# Mutating a minibinder against a bacterial deacylase

Our target was the bacterial Cys-tRNA(Pro)/Cys-tRNA(Cys) deacylase.

Target sequence: MEFKNNVTRLLNSKKIPYRIHTYDYDAGIHSATEVAEAIGLPPAQVFKTLVVLADQPNHKPMLVVVPGPETLDLKALARAVGIKRARMASHDQAEALTGLQTGGISPLALINRGFSVYLDHRALAFETIAVSAGQRGANVELPVQALIKLVGARVIRL

Starting binder sequence: SRDEELLGEISRQVFEFLKQPGMLERIDAQVEETARFLRRKGASRELIRRFLRNMRRRKRILEEIDEAERR

Modelled complex:
């Protein structure tokens, strides 16, 4: 079965090579590490997208894209971004802000939706990385440089 | 393929290297060491050239991050 959605249409229109990896979300495969095992990629190559808020008025919500096994260091993020304090959005807040379900949050699905996008510099270890395709049960593997350019990601040291 | 296996392994090596404090000062040495590893393991000339090209681009990005942090 060929997987198609707004993300694959965008990538096709930009002529960006990519690979779709599907997995059975309803069977309980939810974390990025579990997804990596299910689709046969190294866990560090499957990135998760976290919704993060600044404790400052008028700061855009952030999408922080990090390797699946890593825990986000909010102090390091705040320093790299130049804000005083960052906090994780709750699952309910993340879904309200993005209009996407947790497990399906993707920077590729949120272009021009009012998010600042940050990518962990360790993505530079890979030619391609996998991120959600914008819905549960599908990840897209694409070139790191294409991802950075397409979503306007700022590469940061976390 | 052999190149695909080696690409996976060098990606893991670079990933662990990028976690280290002060890695940028040692990045040229790390690139040379990884290139020697690839030659010993029989990597194709194409893979070695890809690796070197990619690391030059990545080094420039890392230098820009480091400069911005020092301001």
């Amino acid at each position: 079965m060929e997987f198609k959605n707004n993300v694959t249409r965008l990538l096709n229109s930009k002529k960006i090579p990519y690979r779709i990896h599907t997995y059975d979300y309803d069977a309980g495969i939810h974390s990025a590490t579990e997804v990596a095992e299910a689709i046969g990629l190294p866990p560090a190559q499957v990135f998760k997208t976290l919704v993060v808020l600044a404790d400052q008025p008028n700061h855009k919500p952030m999408l922080v894209v990090v390797p699946g096994p890593e825990t986000l260091d909010l102090k390091a993020l705040a320093r790299a971004v130049g804000i005083k304090r960052a906090r994780m959005a709750s699952h309910d807040q993340a879904e309200a802000l993005t209009g996407l379900q947790t497990g399906g949050i993707s920077p590729l699905a949120l272009i021009n939706r009012g998010f600042s996008v940050y990518l962990d510099h360790r993505a530079l270890a890979f030619e391609t990385i996998a991120v959600s395709a914008g819905q549960r049960g599908a990840n897209v593997e694409l070139p790191v440089q294409a991802l950075i350019k397409l979503v306007g990601a700022r590469v940061i040291r976390l | 393929s052999r190149d695909e296996e080696l690409l996976g392994e060098i990606s893991r090596q670079v990933f662990e290297f990028l976690k280290q404090p002060g890695m940028l000062e040692r990045i040229d040495a790390q690139v040379e060491e990884t290139a020697r590893f690839l030659r010993r393991k029989g990597a194709s000339r194409e893979l070695i050239r890809r690796f070197l090209r990619n690391m030059r681009r990545r080094k420039r990005i890392l230098e820009e991050i480091d400069e911005a942090e020092r301001r």

Every structure and every change in binding here came from computation, not measurement.

## Around target residues R122 and L124

We began with K19Y, in the binder's first helix. Against the starting sequence, it was predicted to lose heavily on binding. The lysine had rested against target R122, but with tyrosine the binder could not be placed reliably. Perhaps a rigid ring fitted poorly there, though we had no contacts to check. The start remained our parent sequence, the best design so far.

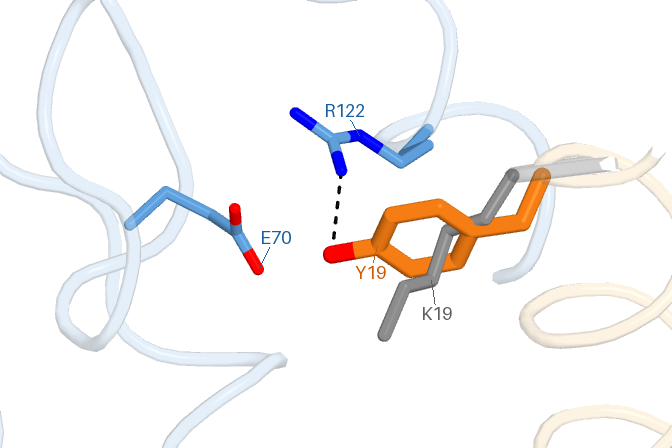
K19Y beside target E70 and R122, with the old side chain in gray, the new one in orange and target residues in blue. Throughout, dashed lines are the polar contacts of just the one model drawn; the description keeps to bonds found in a majority of the models.

Next came R57L, I61F and E69Q, all in the third helix. Together they rendered the binder far less potent in predicted binding. In the parent sequence, R57 had met target Q145, I61 had lain against target L124 and V155, and E69 had formed a salt bridge with target R157. No trustworthy arrangement emerged for the variant, so we could not apportion the blame.

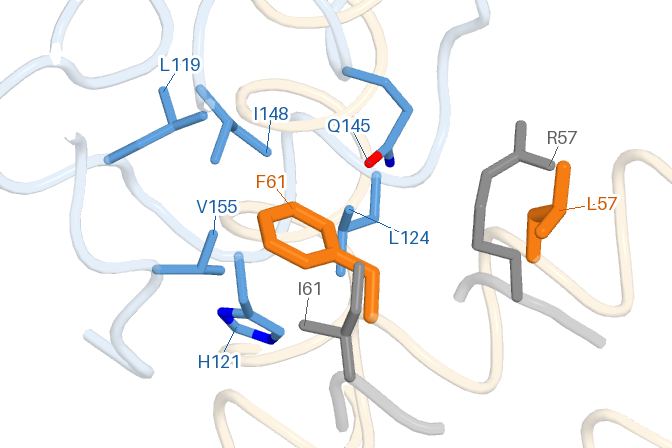
I61F and R57L, laid onto the earlier pose, near target L124, Q145, I148 and V155.

Following I61M alone, the modelled complex showed improved binding. Isoleucine had touched target L124 and V155, whereas methionine touched only L124. A flexible, unbranched side chain may have settled more comfortably on this hydrophobic patch, but the contacts did not explain the gain. M61 was carried forward.

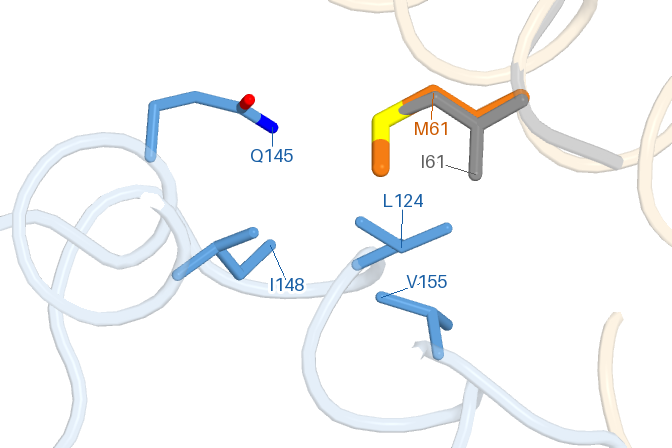
I61M among target L124, Q145, I148 and V155.

Relative to that new parent sequence, K19Q made the design a better predicted binder. Lysine had only grazed target R122, while glutamine lay against it and formed a hydrogen bond. Elsewhere, binder R50 gained contact with target E127. A neutral amide can accept a hydrogen bond from arginine without the repulsion between positive charges, which plausibly explained the benefit. Removing the charge was evidently not enough, given the tyrosine result. We kept Q19.

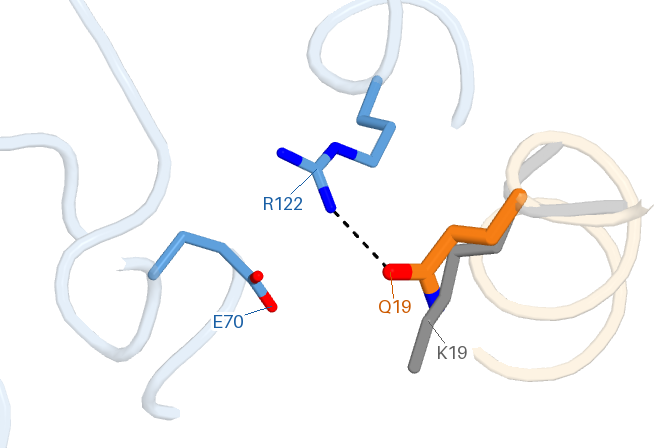
K19Q with target E70 and R122.

## Along target residues 121 to 127

The next variant combined R58L, M61W and E69Q in the third helix. Against the parent sequence, it likely lost on binding, and by a wide margin. Leucine 58 still touched target L124 but could not reproduce arginine's hydrogen bond to its backbone. Tryptophan 61 reached beyond target L124 to I148 and V155, and glutamine 69 added contact with target A80 and a bond to the backbone of target R157.

However, the binder shifted, separating its L18, R50 and R57 from target L124, E127 and Q145, respectively. The bulky tryptophan may have won local contacts at the expense of the overall fit, although it was not tested alone.

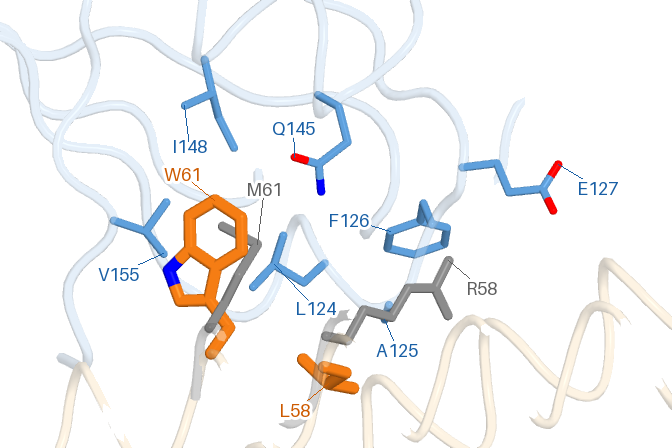
M61W and R58L near target L124, Q145, I148 and V155.

Back in the first helix, F15L rendered the binder less potent at binding in the prediction. Phenylalanine had spread across target A44, P67, R122, A125 and F126. Leucine retained only R122 and A125, and binder L62 also lost touch with target H121. Being hydrophobic seemed insufficient here, since filling this pocket apparently took the reach and broad face of an aromatic ring. F15 stayed.

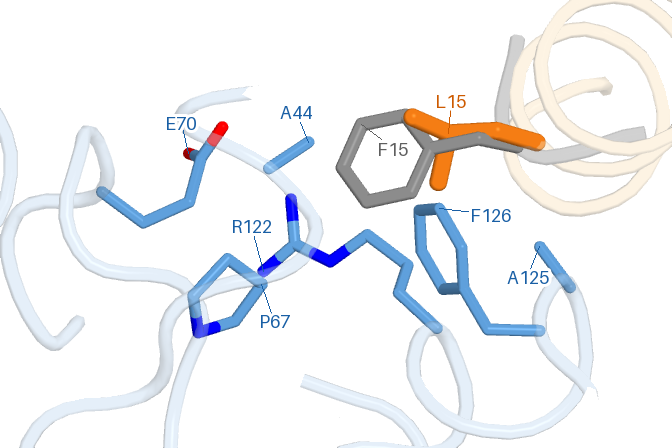
F15L among target A44, P67, R122, A125 and F126.

Following R50P, N54Y and E69D, all in the third helix, the complex showed severely impaired binding in the model. Proline gave up R50's salt bridge to target E127, and the shorter aspartate scarcely reached target R157. Tyrosine 54 exchanged asparagine's hydrogen bond with target E127 for bonds to the backbone of target L124 and F126. Meanwhile, binder R58 lost its own bond to that L124 backbone. Proline also tends to disrupt helices, making it a reasonable suspect, but these effects could not be separated.

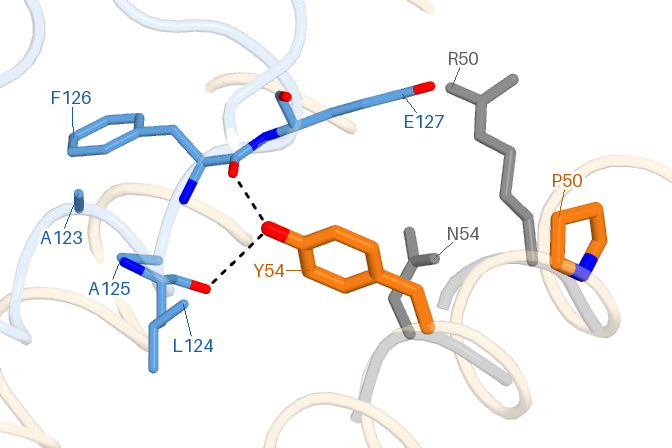
N54Y and R50P alongside target residues A123 through E127.

Then came V14L and L18S in the first helix, with Q20F in the adjoining loop. Relative to the parent sequence, they made a much poorer predicted binder. V14 had touched target A125, L18 had nestled against the target's H121 to A125 stretch, and Q20 had merely brushed target R157. The variant had no dependable docking position. Putting a small polar serine at a hydrophobic contact could have been costly, though the other mutations may have contributed.

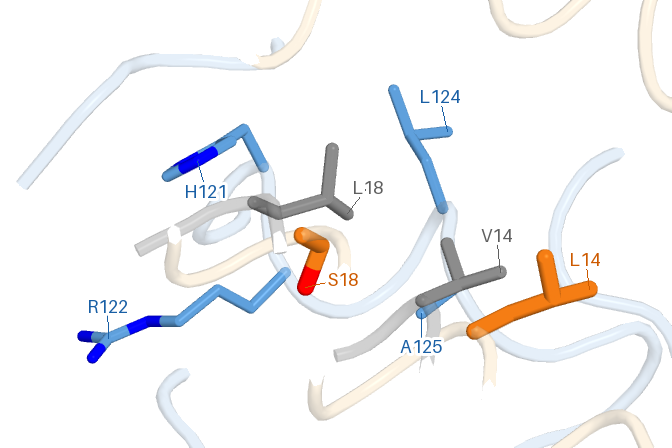
L18S and V14L near target H121, R122, L124 and A125.

Against the same parent sequence, V14W likely won on binding. Tryptophan sat on target A125, just as valine had. Farther away, binder E69 gained a salt bridge to target R157, while binder N54 lost its hydrogen bond to target E127. The broad ring may have covered the small alanine more fully, but the contacts offered no clear explanation. W14 joined the parent sequence.

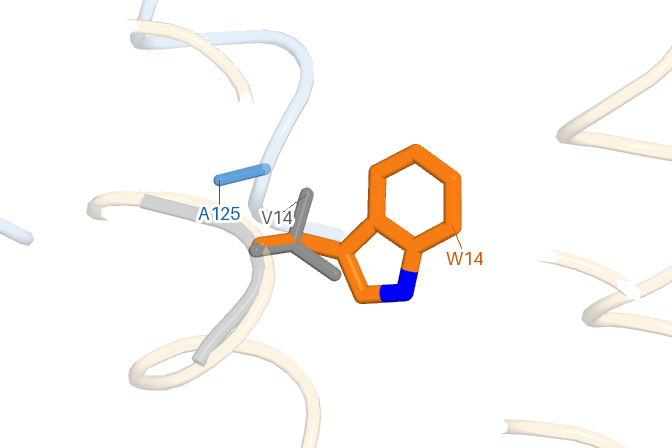
V14W beside target A125.

One helical turn along, L18Q rendered the binder much less potent in computed binding. Glutamine preserved leucine's contacts with target L124 and A125 and made hydrogen bonds to the backbone of target H121 and A125. Yet binder Q19 lost its bond to target R122, and binder L62 came away from target H121. Burying an amide means stripping water from it, and the new bonds probably failed to repay that cost and the disturbance nearby. We retained leucine.

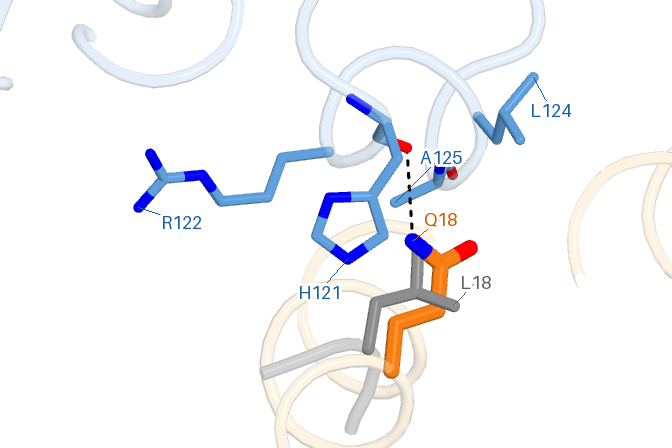
L18Q with target H121, R122, L124 and A125.

## The pocket by target E70 and the patch around L124

The next variant carried F15Y in the first helix, with R58A and M61I in the third. Following these mutations, the complex showed improved predicted binding. Tyrosine kept the pocket contacts of phenylalanine and added a hydrogen bond to target E70. Alanine 58 surrendered arginine's bonds to the target backbone but still touched target L124. The restored isoleucine met target L124 and V155, as methionine by then also did, and binder I65 gained contact with target I156.

A hydroxyl paired with a carboxylate was an attractive explanation, but no variant isolated it. We did learn that R58's hydrogen bonds were dispensable in this setting. All three mutations went forward.

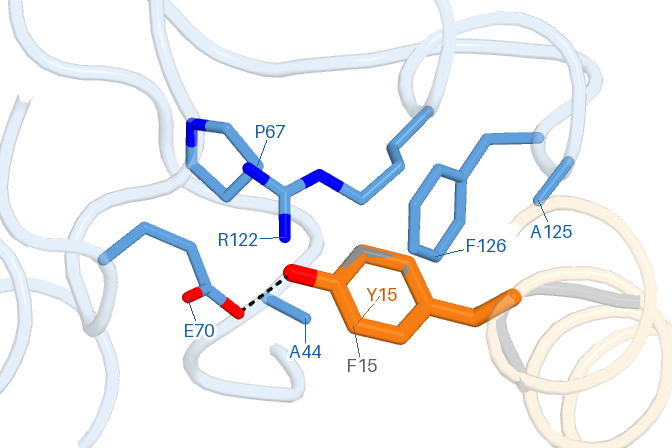
F15Y among target A44, P67, E70, R122, A125 and F126.

Relative to this parent sequence, L18T, R57H and A58M together made a far poorer binder in the prediction. Histidine 57 and methionine 58 maintained the contacts with target Q145 and L124. Threonine 18, however, lost leucine's hold on target L124 and A125 and only skimmed H121. The hydrogen bonds from binder S11 to target A125 and binder Q19 to target R122 also disappeared, despite a new salt bridge between binder D66 and target R157. Together with the serine and glutamine variants, this suggested that position 18 needed leucine's nonpolar bulk.

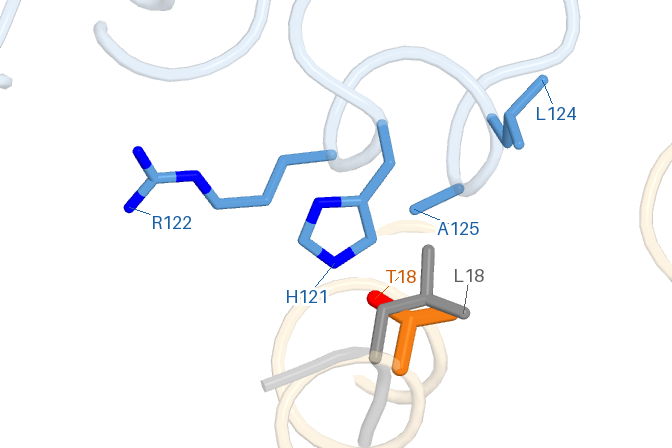
L18T near target H121, R122, L124 and A125.

## Toward target residues E127, Q145 and R157

Against the parent sequence, L7N, early in the first helix, likely tied on binding. Leucine had leaned on target E127, and asparagine formed a hydrogen bond with it instead. Glutamate offers both a short hydrocarbon stretch and a polar tip, so the two ways of meeting it may have been worth about the same. L7 stayed.

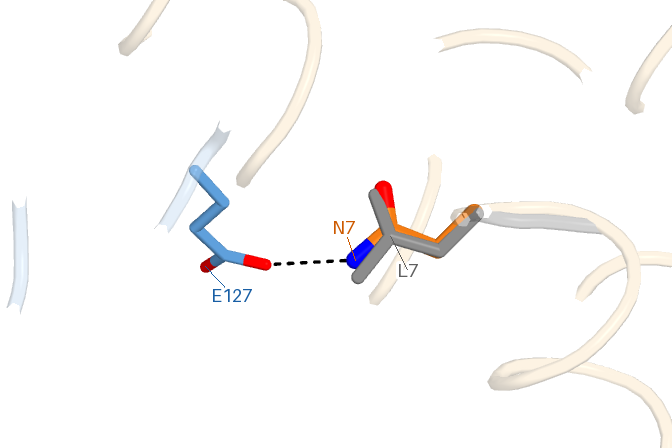
L7N beside target E127.

M23E in the second helix, with M55N and I61F in the third, rendered the binder far less potent in modelled binding. Both methionines had been marginal to the interface. Glutamate 23 gained a salt bridge to target R157, while asparagine 55 hardly reached target A125. Phenylalanine 61 lost isoleucine's contacts with target L124 and V155 and found no stable replacement. The binder also moved, and its R50 no longer lay against target E127. Every variant with an aromatic residue at 61 had now fared badly, suggesting a poor fit for rings, although each carried other mutations.

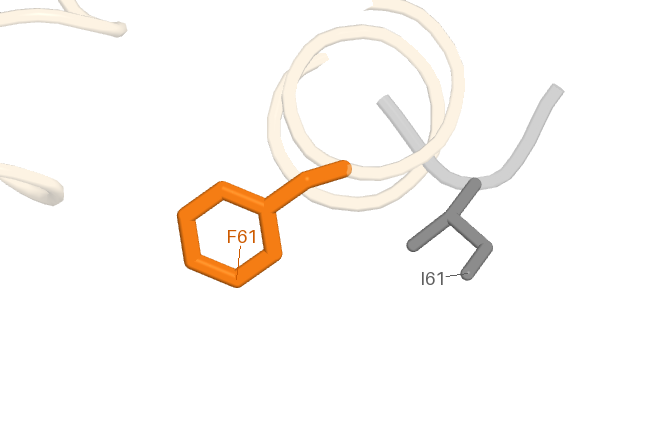
I61F, with the old binder laid onto the new pose and no target residue near enough to draw.

Following A58S in the third helix, the complex showed essentially unchanged predicted binding. Serine preserved alanine's contact with target L124 and added a hydrogen bond to target Q145. That bond may simply have replaced ones that both groups could make with water. We stayed with alanine.

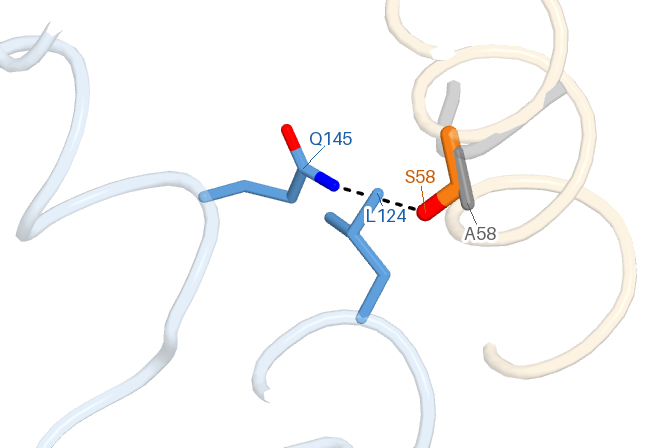
A58S with target L124 and Q145.

Relative to the parent sequence, M23H made a roughly equivalent predicted binder. Where methionine had just brushed target R157, histidine rested against it and formed a hydrogen bond. Binder D66 also gained a salt bridge to that arginine, and binder L18 gained contact with target R122. These additions brought no clear benefit, perhaps because water competed for the polar groups, and the mutation was not kept.

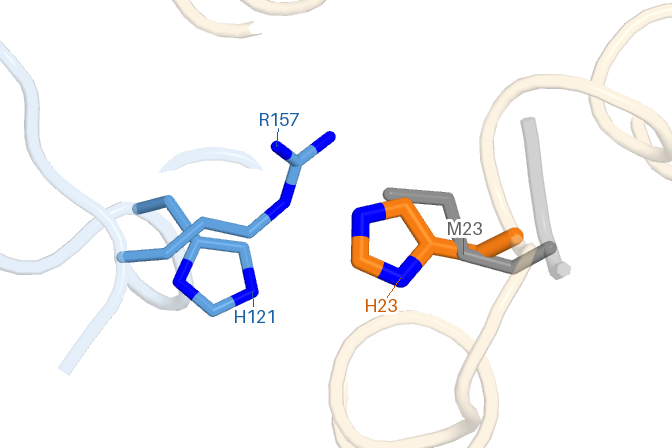
M23H near target H121 and R157.

Against the parent sequence, R57A in the third helix likely came out even on binding. Alanine touched target Q145, as arginine had. This suggested that the part of the residue nearest the backbone supplied the useful contact and that the charged tip added little. The parent sequence was retained.

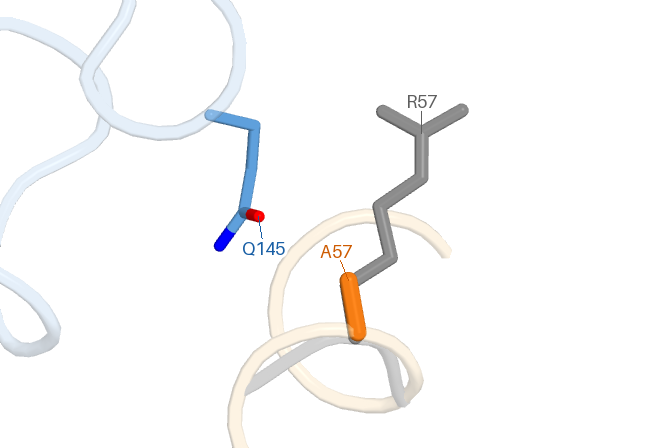
R57A beside target Q145.

## The interface as a whole

The best design was the one produced by F15Y, R58A and M61I. It differed from the start by V14W, F15Y, K19Q and R58A, with position 61 back at isoleucine. It was predicted to bind far better than the start, through a confidently modelled interface.

Final binder sequence: SRDEELLGEISRQWYEFLQQPGMLERIDAQVEETARFLRRKGASRELIRRFLRNMRRAKRILEEIDEAERR

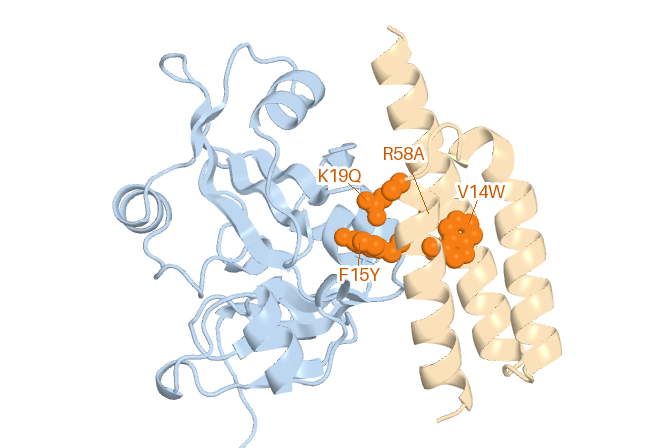
The whole final complex, with the target in pale blue, the binder in pale orange and side chains that differ from the start as orange spheres.

So what did this target want from a binder? In the first helix, the predictions favored an aromatic ring at 15, in the pocket formed by target A44, P67, R122, A125 and F126, with tyrosine also reaching target E70. They favored leucine at 18 against target L124 and A125, tryptophan at 14 over target A125, and glutamine at 19 beside target R122. Binder S11 bonded to the target backbone but was never varied.

In the third helix, the favored designs placed nonaromatic hydrophobic side chains at 61, 62 and 65, around target L124 and V155. They also kept binder R50 and E69 opposite target E127 and R157, although neither charge was tested alone. Positions 57 and 58 tolerated small residues, and 7 and 23 tolerated polar ones.

The predictions argued against shrinking the side chain at 15, making 18 polar or putting tyrosine at 19, and more tentatively against rings at 61 or proline at 50. Extra hydrogen bonds often brought no predicted gain, and they did not rescue variants that disturbed the central hydrophobic fit.